# Nanobody variants against a DUF2057 domain-containing protein

The target was a DUF2057 domain-containing protein from Gammaproteobacteria.

Target sequence: MLFFIAPPSQAAQVSFSDELELLNVDGHSNNNIDSSLELSPGSHVLVVRYRDLFEGVNADDPSTWVKSQPLFLQLVIDSNQITLAPPQLDDVNAANSYLKQPYLTVTPDVGANKELILQPMTSVIANVLSAKD

Starting binder, a nanobody numbered sequentially along its chain: EVQLVESGGGVVQPGRSLRLSCAASGFTLSDYFMHWVRQAPGKGLEWIGWIMVGGITDYNPSLKSLVTISRDDSTNTLYLQMNSLRAEDTAIYYCARNVVLNFEFVLGYWGKGTLVTVSS

The predicted pose of the binder on its target:
């Protein structure tokens, strides 16, 4: 006997960790400052930006922002709730190293975590240009 | 109907500057990622850069010091400022808008282009 879980028939709640700024959903700019949104089941294209503030080593050292370029993510909604987050990054060096090959952990309400690769525009430019006649 | 109309092209001497315009209709320009792309004679398409909500821009690294993308939301017009023009900048310049097609982020709407010829 096989049990199957039907895909969600309603929008799923998608949450973003504080380090992530959501810029675009399926080709439309995002003006929502909330840390979550609802997406229909199936495939979506998101554009995010990583930014985080790292404290200096000493009390009189300045804090340092690390910010990425816009990054593209293809996301499949197959759960009712998911959370997107980068790994825990402890300092500027870790964040800069992470941004050389960035990824997000997708944590669903049910099931195993998965990792999704983030791509800058320069990595996807050939696909972006392929619509030109 | 979505339309993009580029203008401002023409013949310009090397070393000079030129600003191209892209008049958008049928959509609000600031709601979408907008791109400039060029094609030199006999060459493939070259991405110049993009502008997104909030005015965030990014550029082809080979062109970054020479170009600036901006927009005027009150006139729904996108601009490309080009400086220190060289003969290799001769091309048809297009503005384009992103769409999602088959779950991919692509440039689905293009203008007809405006020709820039850099010649002494």

All structures and binding outcomes were computational predictions, and none was measured.

1. The first variant combined F105Y and L107D in the binder's CDR3 loop. Phe105 had rested against target Gly27, Val45 and Phe72, while Leu107 had touched target Val128 and shared a backbone hydrogen bond with it. Predicted affinity decreased, and the starting design remained the incumbent. The variant could not be placed reliably on the target. Adding a hydroxyl and a charge beside largely nonpolar surfaces was probably unfavorable, though either mutation could have been responsible.

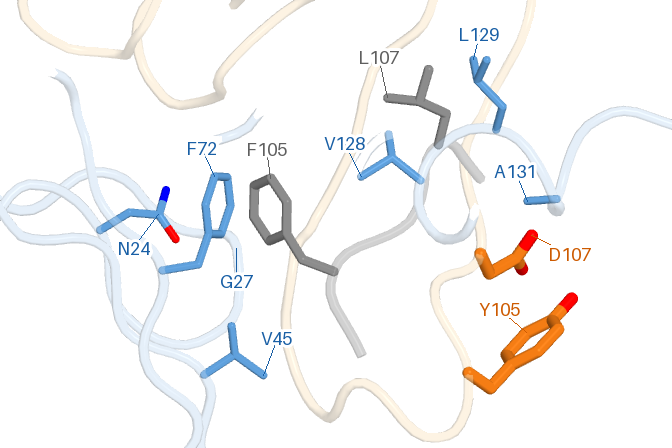
F105Y and L107D overlaid on the earlier pose near target Val45, Phe72 and Val128, with old side chains gray, new ones orange and target residues blue. Only one of the repeated predictions is pictured each time, with dashes for its possible hydrogen bonds; the text counts only contacts that most of the models share.

2. Y32Q changed a CDR1 residue that grazed target Gly27, His28 and Ser29, and V106L changed a CDR3 residue lying against target Ala131. The pair was predicted to be tolerated, without displacing the incumbent. Gln32 brushed only target Gly27, and Leu106 kept its predecessor's contact, suggesting that neither original side chain was specifically required.

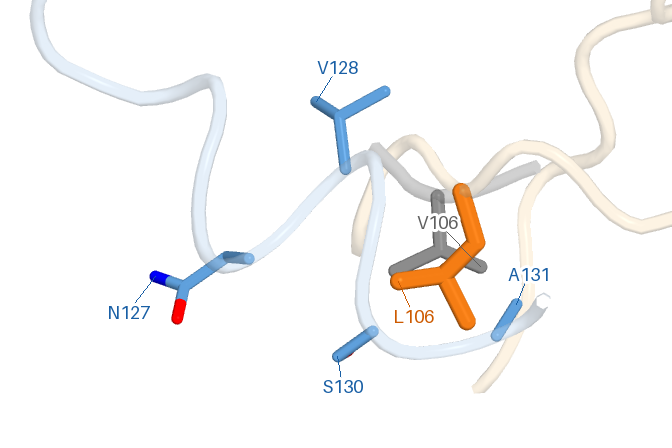
V106L beside target Asn127, Val128, Ser130 and Ala131.

3. H35R and M52Y came next. Binder His35, in CDR1, had contacted target Met121, and Met52, in CDR2, had contacted target Leu23 and Pro70. The variant came out behind in the prediction and was dropped. No dependable binding arrangement emerged. A charge near the target methionine or a rigid ring in place of a flexible chain may have fitted poorly.

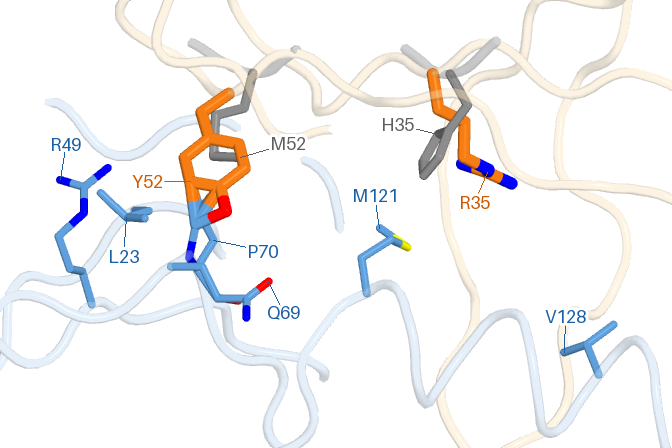
M52Y and H35R with target Leu23, Arg49, Pro70 and Met121.

4. F33I and F105I replaced two aromatic rings with smaller, branched side chains. Phe33, in CDR1, had touched target Asn24 and Val47, and Phe105 had touched target Gly27, Val45 and Phe72. Predicted affinity increased greatly, and this variant became the incumbent. Ile33 retained target Asn24, while Ile105 kept target Phe72 and reached Met121 and Val128 on the target helix. Binder Val53 gained contact with target Leu23, although binder Leu107 lost its backbone hydrogen bond. Less bulk may have let the surfaces fit together better, but neither mutation was tested alone.

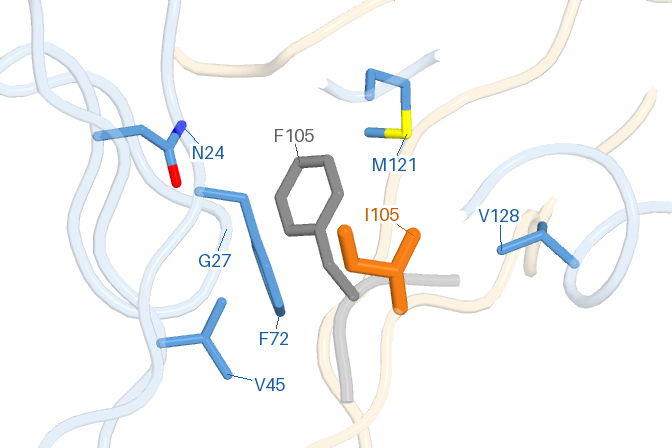
F105I among target Val45, Phe72, Met121 and Val128.

5. I33E was paired with V100I in CDR3. Ile33 had lain against target Asn24, and Val100 against target Asp26 and Val45. Predicted affinity was essentially unchanged, so the incumbent stayed. Glu33 hydrogen-bonded to target Asn24, and Ile100 touched target Asp26 and Gly27. Binder Asp58 engaged target Gln69 and Pro70, while binder Ser30 and Asp31 lost their hydrogen bonds to target Ser29. These gains and losses may have cancelled.

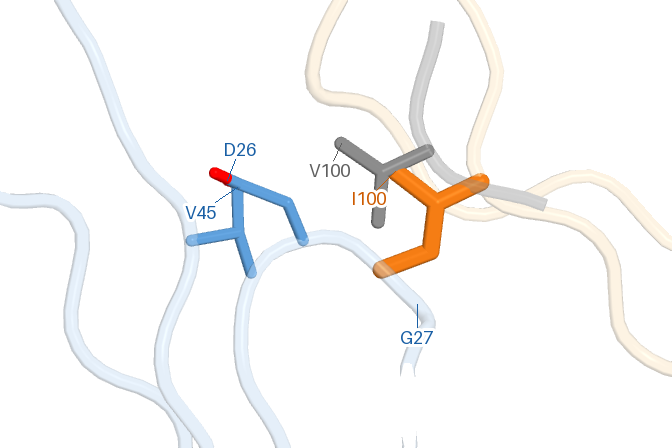
V100I next to target Asp26, Gly27 and Val45.

6. D31T altered a CDR1 residue whose backbone hydrogen-bonded to target Ser29. The mutation was predicted to be severely damaging and was not kept. The modelled complex was too uncertain to assign contacts. Aspartate may have supported a loop shape that the branched threonine disfavored, but the hydrogen bonds alone did not explain the result, since variant 5 had lost them at no net cost.

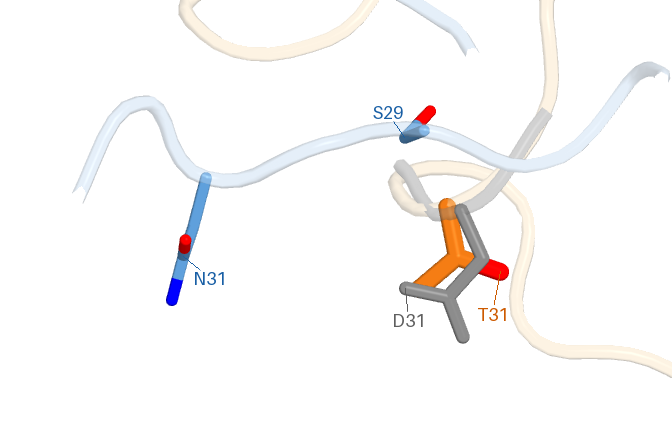
D31T with target Ser29 and Asn31.

7. V100H was combined with I105F, which restored the original phenylalanine. Val100 had contacted target Asp26 and Val45, and Ile105 had contacted target Phe72, Met121 and Val128. In the prediction this variant fell far behind the incumbent, which was retained. Its position on the target was unresolved. Both mutations put rings where compact aliphatic groups had been, making crowding a plausible cause.

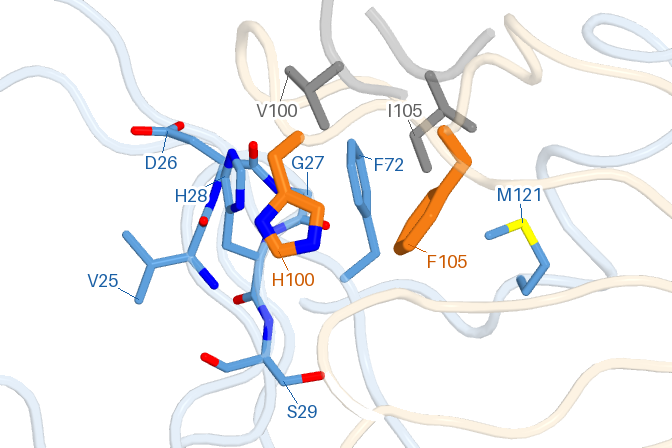
I105F and V100H overlaid on the earlier pose near target Asp26, Gly27, Phe72 and Met121.

8. F103M replaced a CDR3 residue that leaned on target Ser43 and hydrogen-bonded through its backbone to target Gln74. Predicted affinity decreased sharply, and the mutation was discarded. No reliable complex was obtained, leaving it unclear why methionine suited this site so poorly.

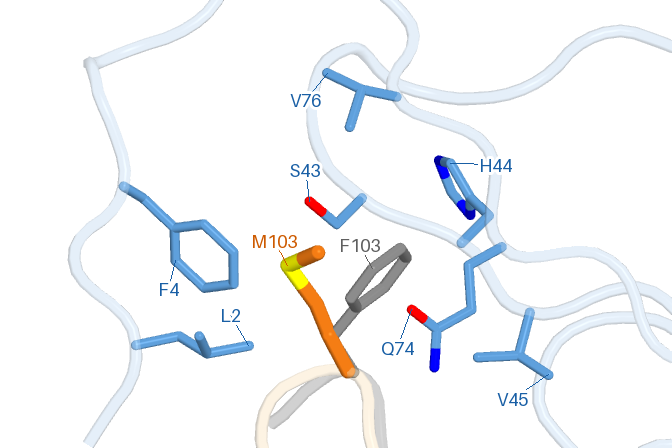
F103M near target Ser43, His44, Val45 and Gln74.

9. N98Q lengthened a CDR3 side chain that only skimmed target Met121. The variant came out far ahead in the prediction and became the incumbent. Gln98 lightly touched target Gly27, Met121 and Ile125. Its extra methylene may have filled space or helped to position the loop, although such faint contacts did not account for the size of the gain.

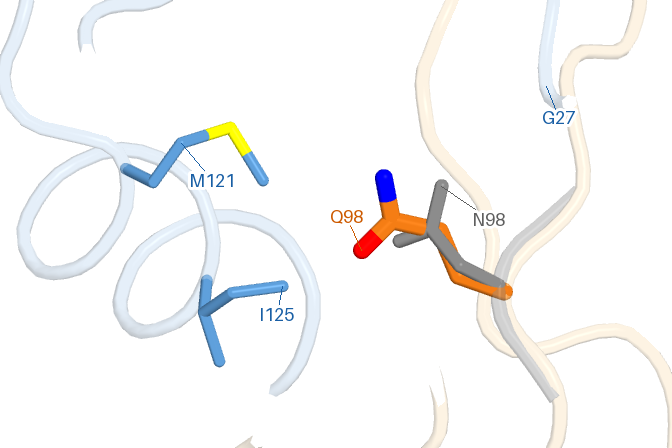
N98Q with target Gly27, Met121 and Ile125.

10. F103N put a small amide in place of binder Phe103, which still contacted target Ser43 and Gln74. It was predicted to be tolerated, with no gain, and was not adopted. Asn103 gave up the contact with target Ser43 but preserved the backbone hydrogen bond to target Gln74. That bond may have mattered more than the ring. The contrast with methionine remained unexplained, and the two had been tested on different incumbents.

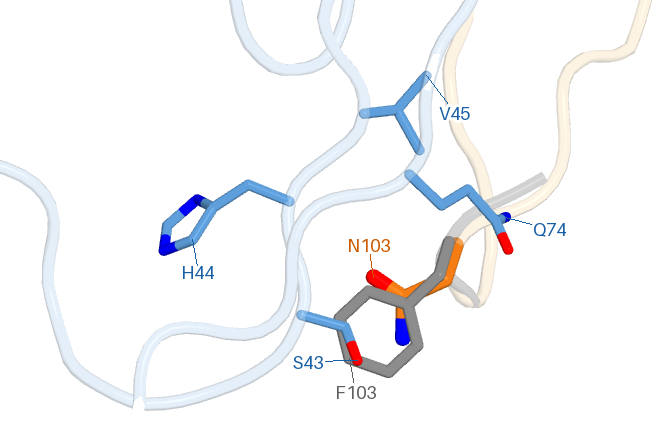
F103N beside target Ser43, His44, Val45 and Gln74.

11. G54Y added a large side chain at a CDR2 position that had no consistent contact with the target. Predicted affinity increased, making this variant the incumbent. Tyr54 settled against target Leu23 and hydrogen-bonded to the backbone of target Asn30. Tyrosine probably suited the site because it could cover a hydrophobic side chain while also engaging the adjacent polar loop.

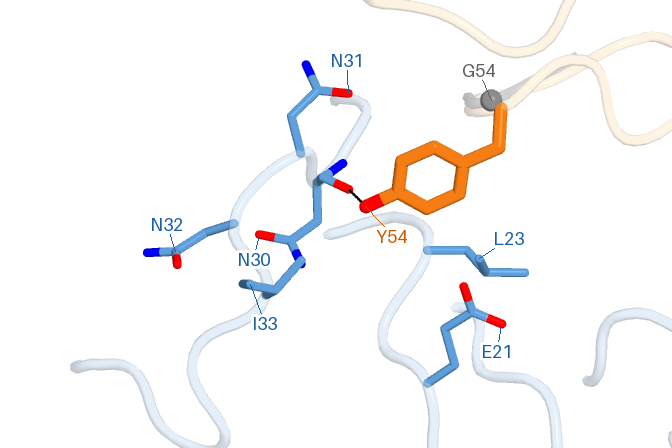
G54Y near target Glu21, Leu23, Asn30 and Ile33.

12. I56L shifted the branch point of a CDR2 side chain that touched target Leu23, Arg49 and Pro70. The variant came out level in the prediction, and isoleucine was retained. Leu56 kept the first two contacts but not the third, and binder Ile105 lost touch with target Val128. The exact shape of this aliphatic group appeared to matter little.

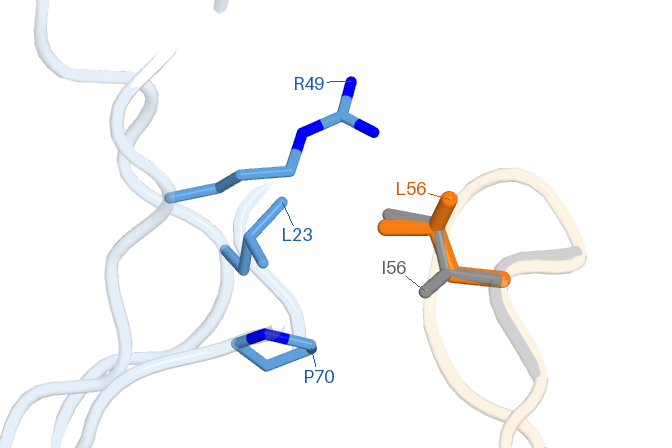
I56L with target Leu23, Arg49 and Pro70.

13. G55D introduced a negative charge in CDR2, where binder Gly55 had made no persistent target contact. The mutation was predicted to be advantageous and was carried forward. Asp55 also lacked a regular partner. Elsewhere, binder Trp50 gained target Thr122, while binder Met52 lost target Leu23 and binder Ile105 lost target Val128. An indirect effect on loop shape was possible, but the contacts gave no clear explanation.

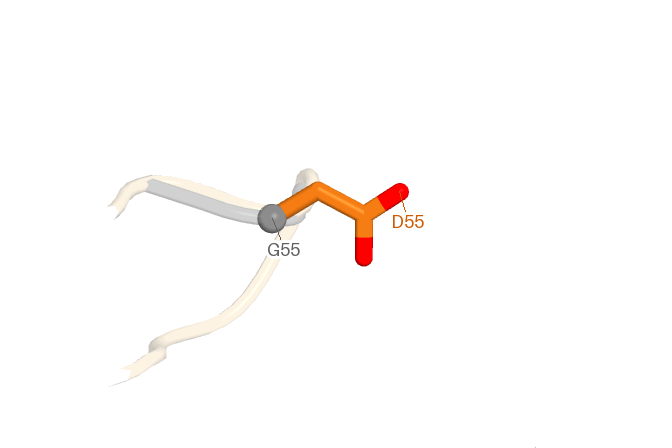
G55D, with no target residue near enough to be drawn.

14. Y54G was combined with L101I in CDR3. Tyr54 had engaged target Leu23 and Asn30, whereas Leu101 had no lasting contact. Predicted affinity decreased, leaving the incumbent in place. Neither new residue engaged the target, although binder Met52 regained target Leu23, and binder Ile105 and Leu107 met target Val128. Removing the tyrosine was the likelier cause, given its isolated effect in variant 11.

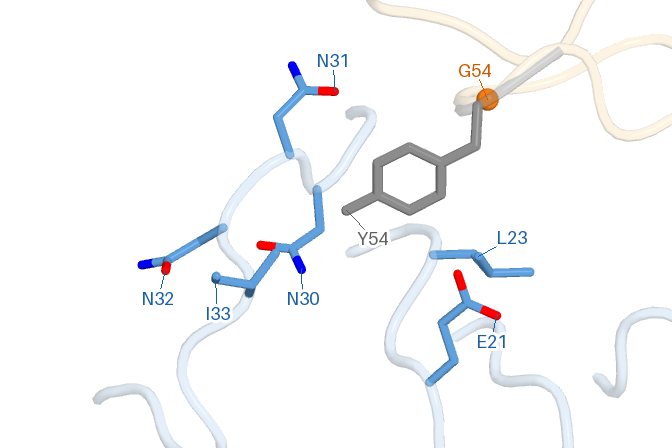
Y54G near target Glu21, Leu23, Asn30 and Ile33.

15. W50M and L107F were made together. Trp50, in CDR2, had spanned target Pro70, Met121, Thr122 and Ile125, while Leu107 had just reached target Val128 and Leu129. Predicted affinity hardly moved, and neither mutation was kept. Met50 contacted target Pro70, Phe72 and Met121, and Phe107 lay along target Met121, Ile125, Val128 and Leu129. Binder Tyr54 lost its hydrogen bond. Broader coverage of the helix by the phenylalanine may have offset the loss of the tryptophan.

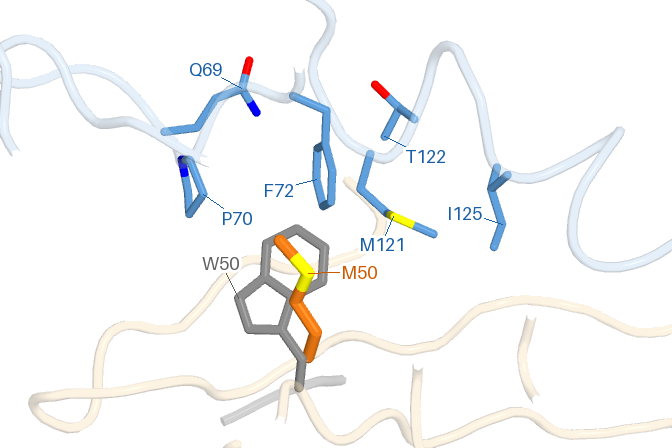
W50M among target Pro70, Phe72, Met121, Thr122 and Ile125.

16. I33G removed the CDR1 side chain that rested on target Asn24. This was predicted to be highly damaging, so the incumbent stood. Gly33 scarcely reached that residue, and binder His35, Trp47 and Trp50 rearranged their contacts. Because glutamate had been tolerated in variant 5, the position probably needed a side chain to fill space or restrain the backbone, though not necessarily a hydrophobic one.

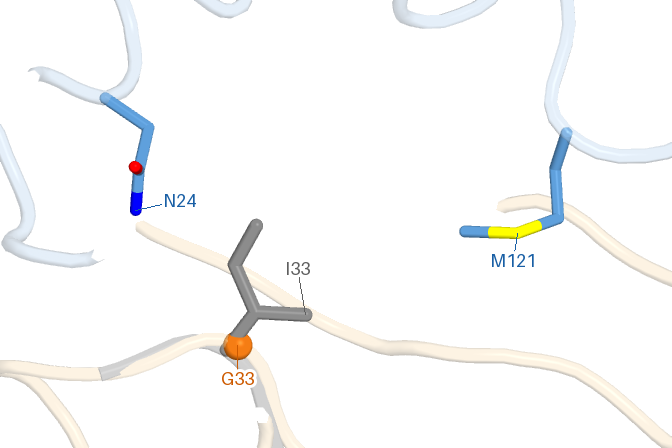
I33G with target Asn24 and Met121.

17. Y32H exchanged one ring for another in CDR1. In the incumbent, Tyr32 lay against target His28 and hydrogen-bonded through its backbone to target Ser29. The prediction showed no appreciable change, and tyrosine was retained. His32 hydrogen-bonded to the backbone of target Gly27, and binder Asp31 gained a hydrogen bond and close contact with target His28. One set of loop interactions apparently substituted for another.

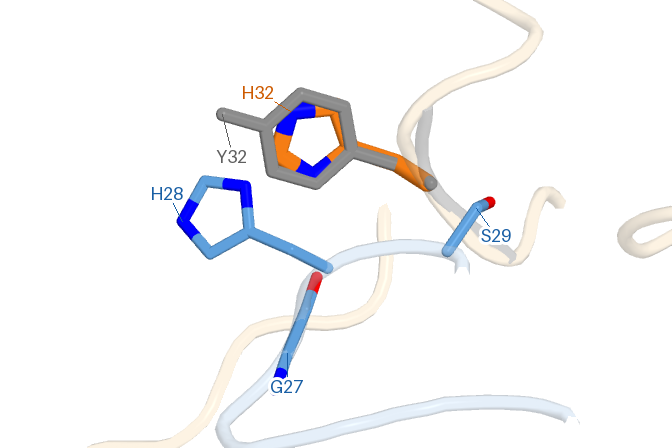
Y32H beside target Gly27, His28 and Ser29.

18. S30G in CDR1 accompanied V53S in CDR2. The backbone of Ser30 had hydrogen-bonded to target Ser29, and Val53 had sat against target Leu23 and Ser29. The variant came out far behind in the prediction and was rejected. Gly30 kept its bond, but Ser53 only brushed the valine's former partners, and binder Tyr32 lost its bond to target Ser29. Reduced nonpolar contact was a likely cause, though added flexibility from glycine could have contributed.

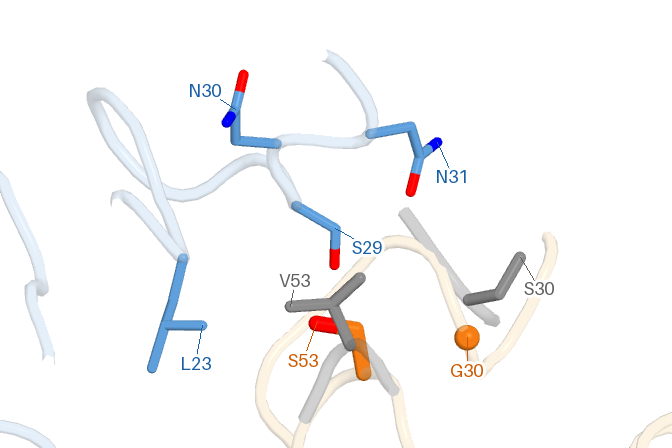
V53S and S30G with target Leu23, Ser29, Asn30 and Asn31.

The best design overall was variant 13, which carried F33I, G54Y, G55D, N98Q and F105I. It came out far ahead of the starting design in the prediction, and its interface was modelled with confidence.

Final sequence: EVQLVESGGGVVQPGRSLRLSCAASGFTLSDYIMHWVRQAPGKGLEWIGWIMVYDITDYNPSLKSLVTISRDDSTNTLYLQMNSLRAEDTAIYYCARQVVLNFEIVLGYWGKGTLVTVSS

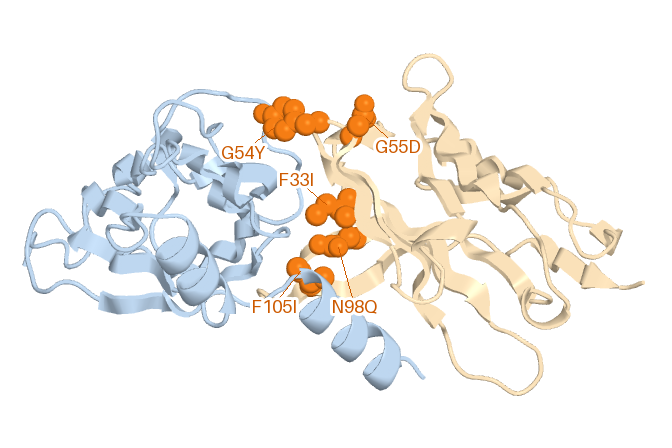
The final complex, with the target pale blue, the binder pale orange and the side chains that differ from the start as orange spheres.

Overall, the predictions favored a binder that covered the target helix from Met121 to Lys132 with mostly hydrophobic groups, including binder Val37, Leu45, Trp47, Trp50, Ile105 and Trp110. They also favored surrounding target Leu23 with a nonpolar side chain at binder position 53, tyrosine at 54 and isoleucine or leucine at 56. Backbone hydrogen bonds linked binder residues 30 to 32 with target Ser29, and binder residue 103 with target Gln74. Elsewhere in the binder, isoleucines at 33 and 105 were preferred as a pair over phenylalanines, and Gln98 and Asp55 were favored despite little or no direct contact.

The predictions argued against glycine at binder position 33, threonine at 31 and methionine at 103, each tested alone. With less certainty, because the mutations came in pairs, they also disfavored charges facing the helix at 35 or 107, rings at 52, 100 or 105, and serine at 53 together with glycine at 30.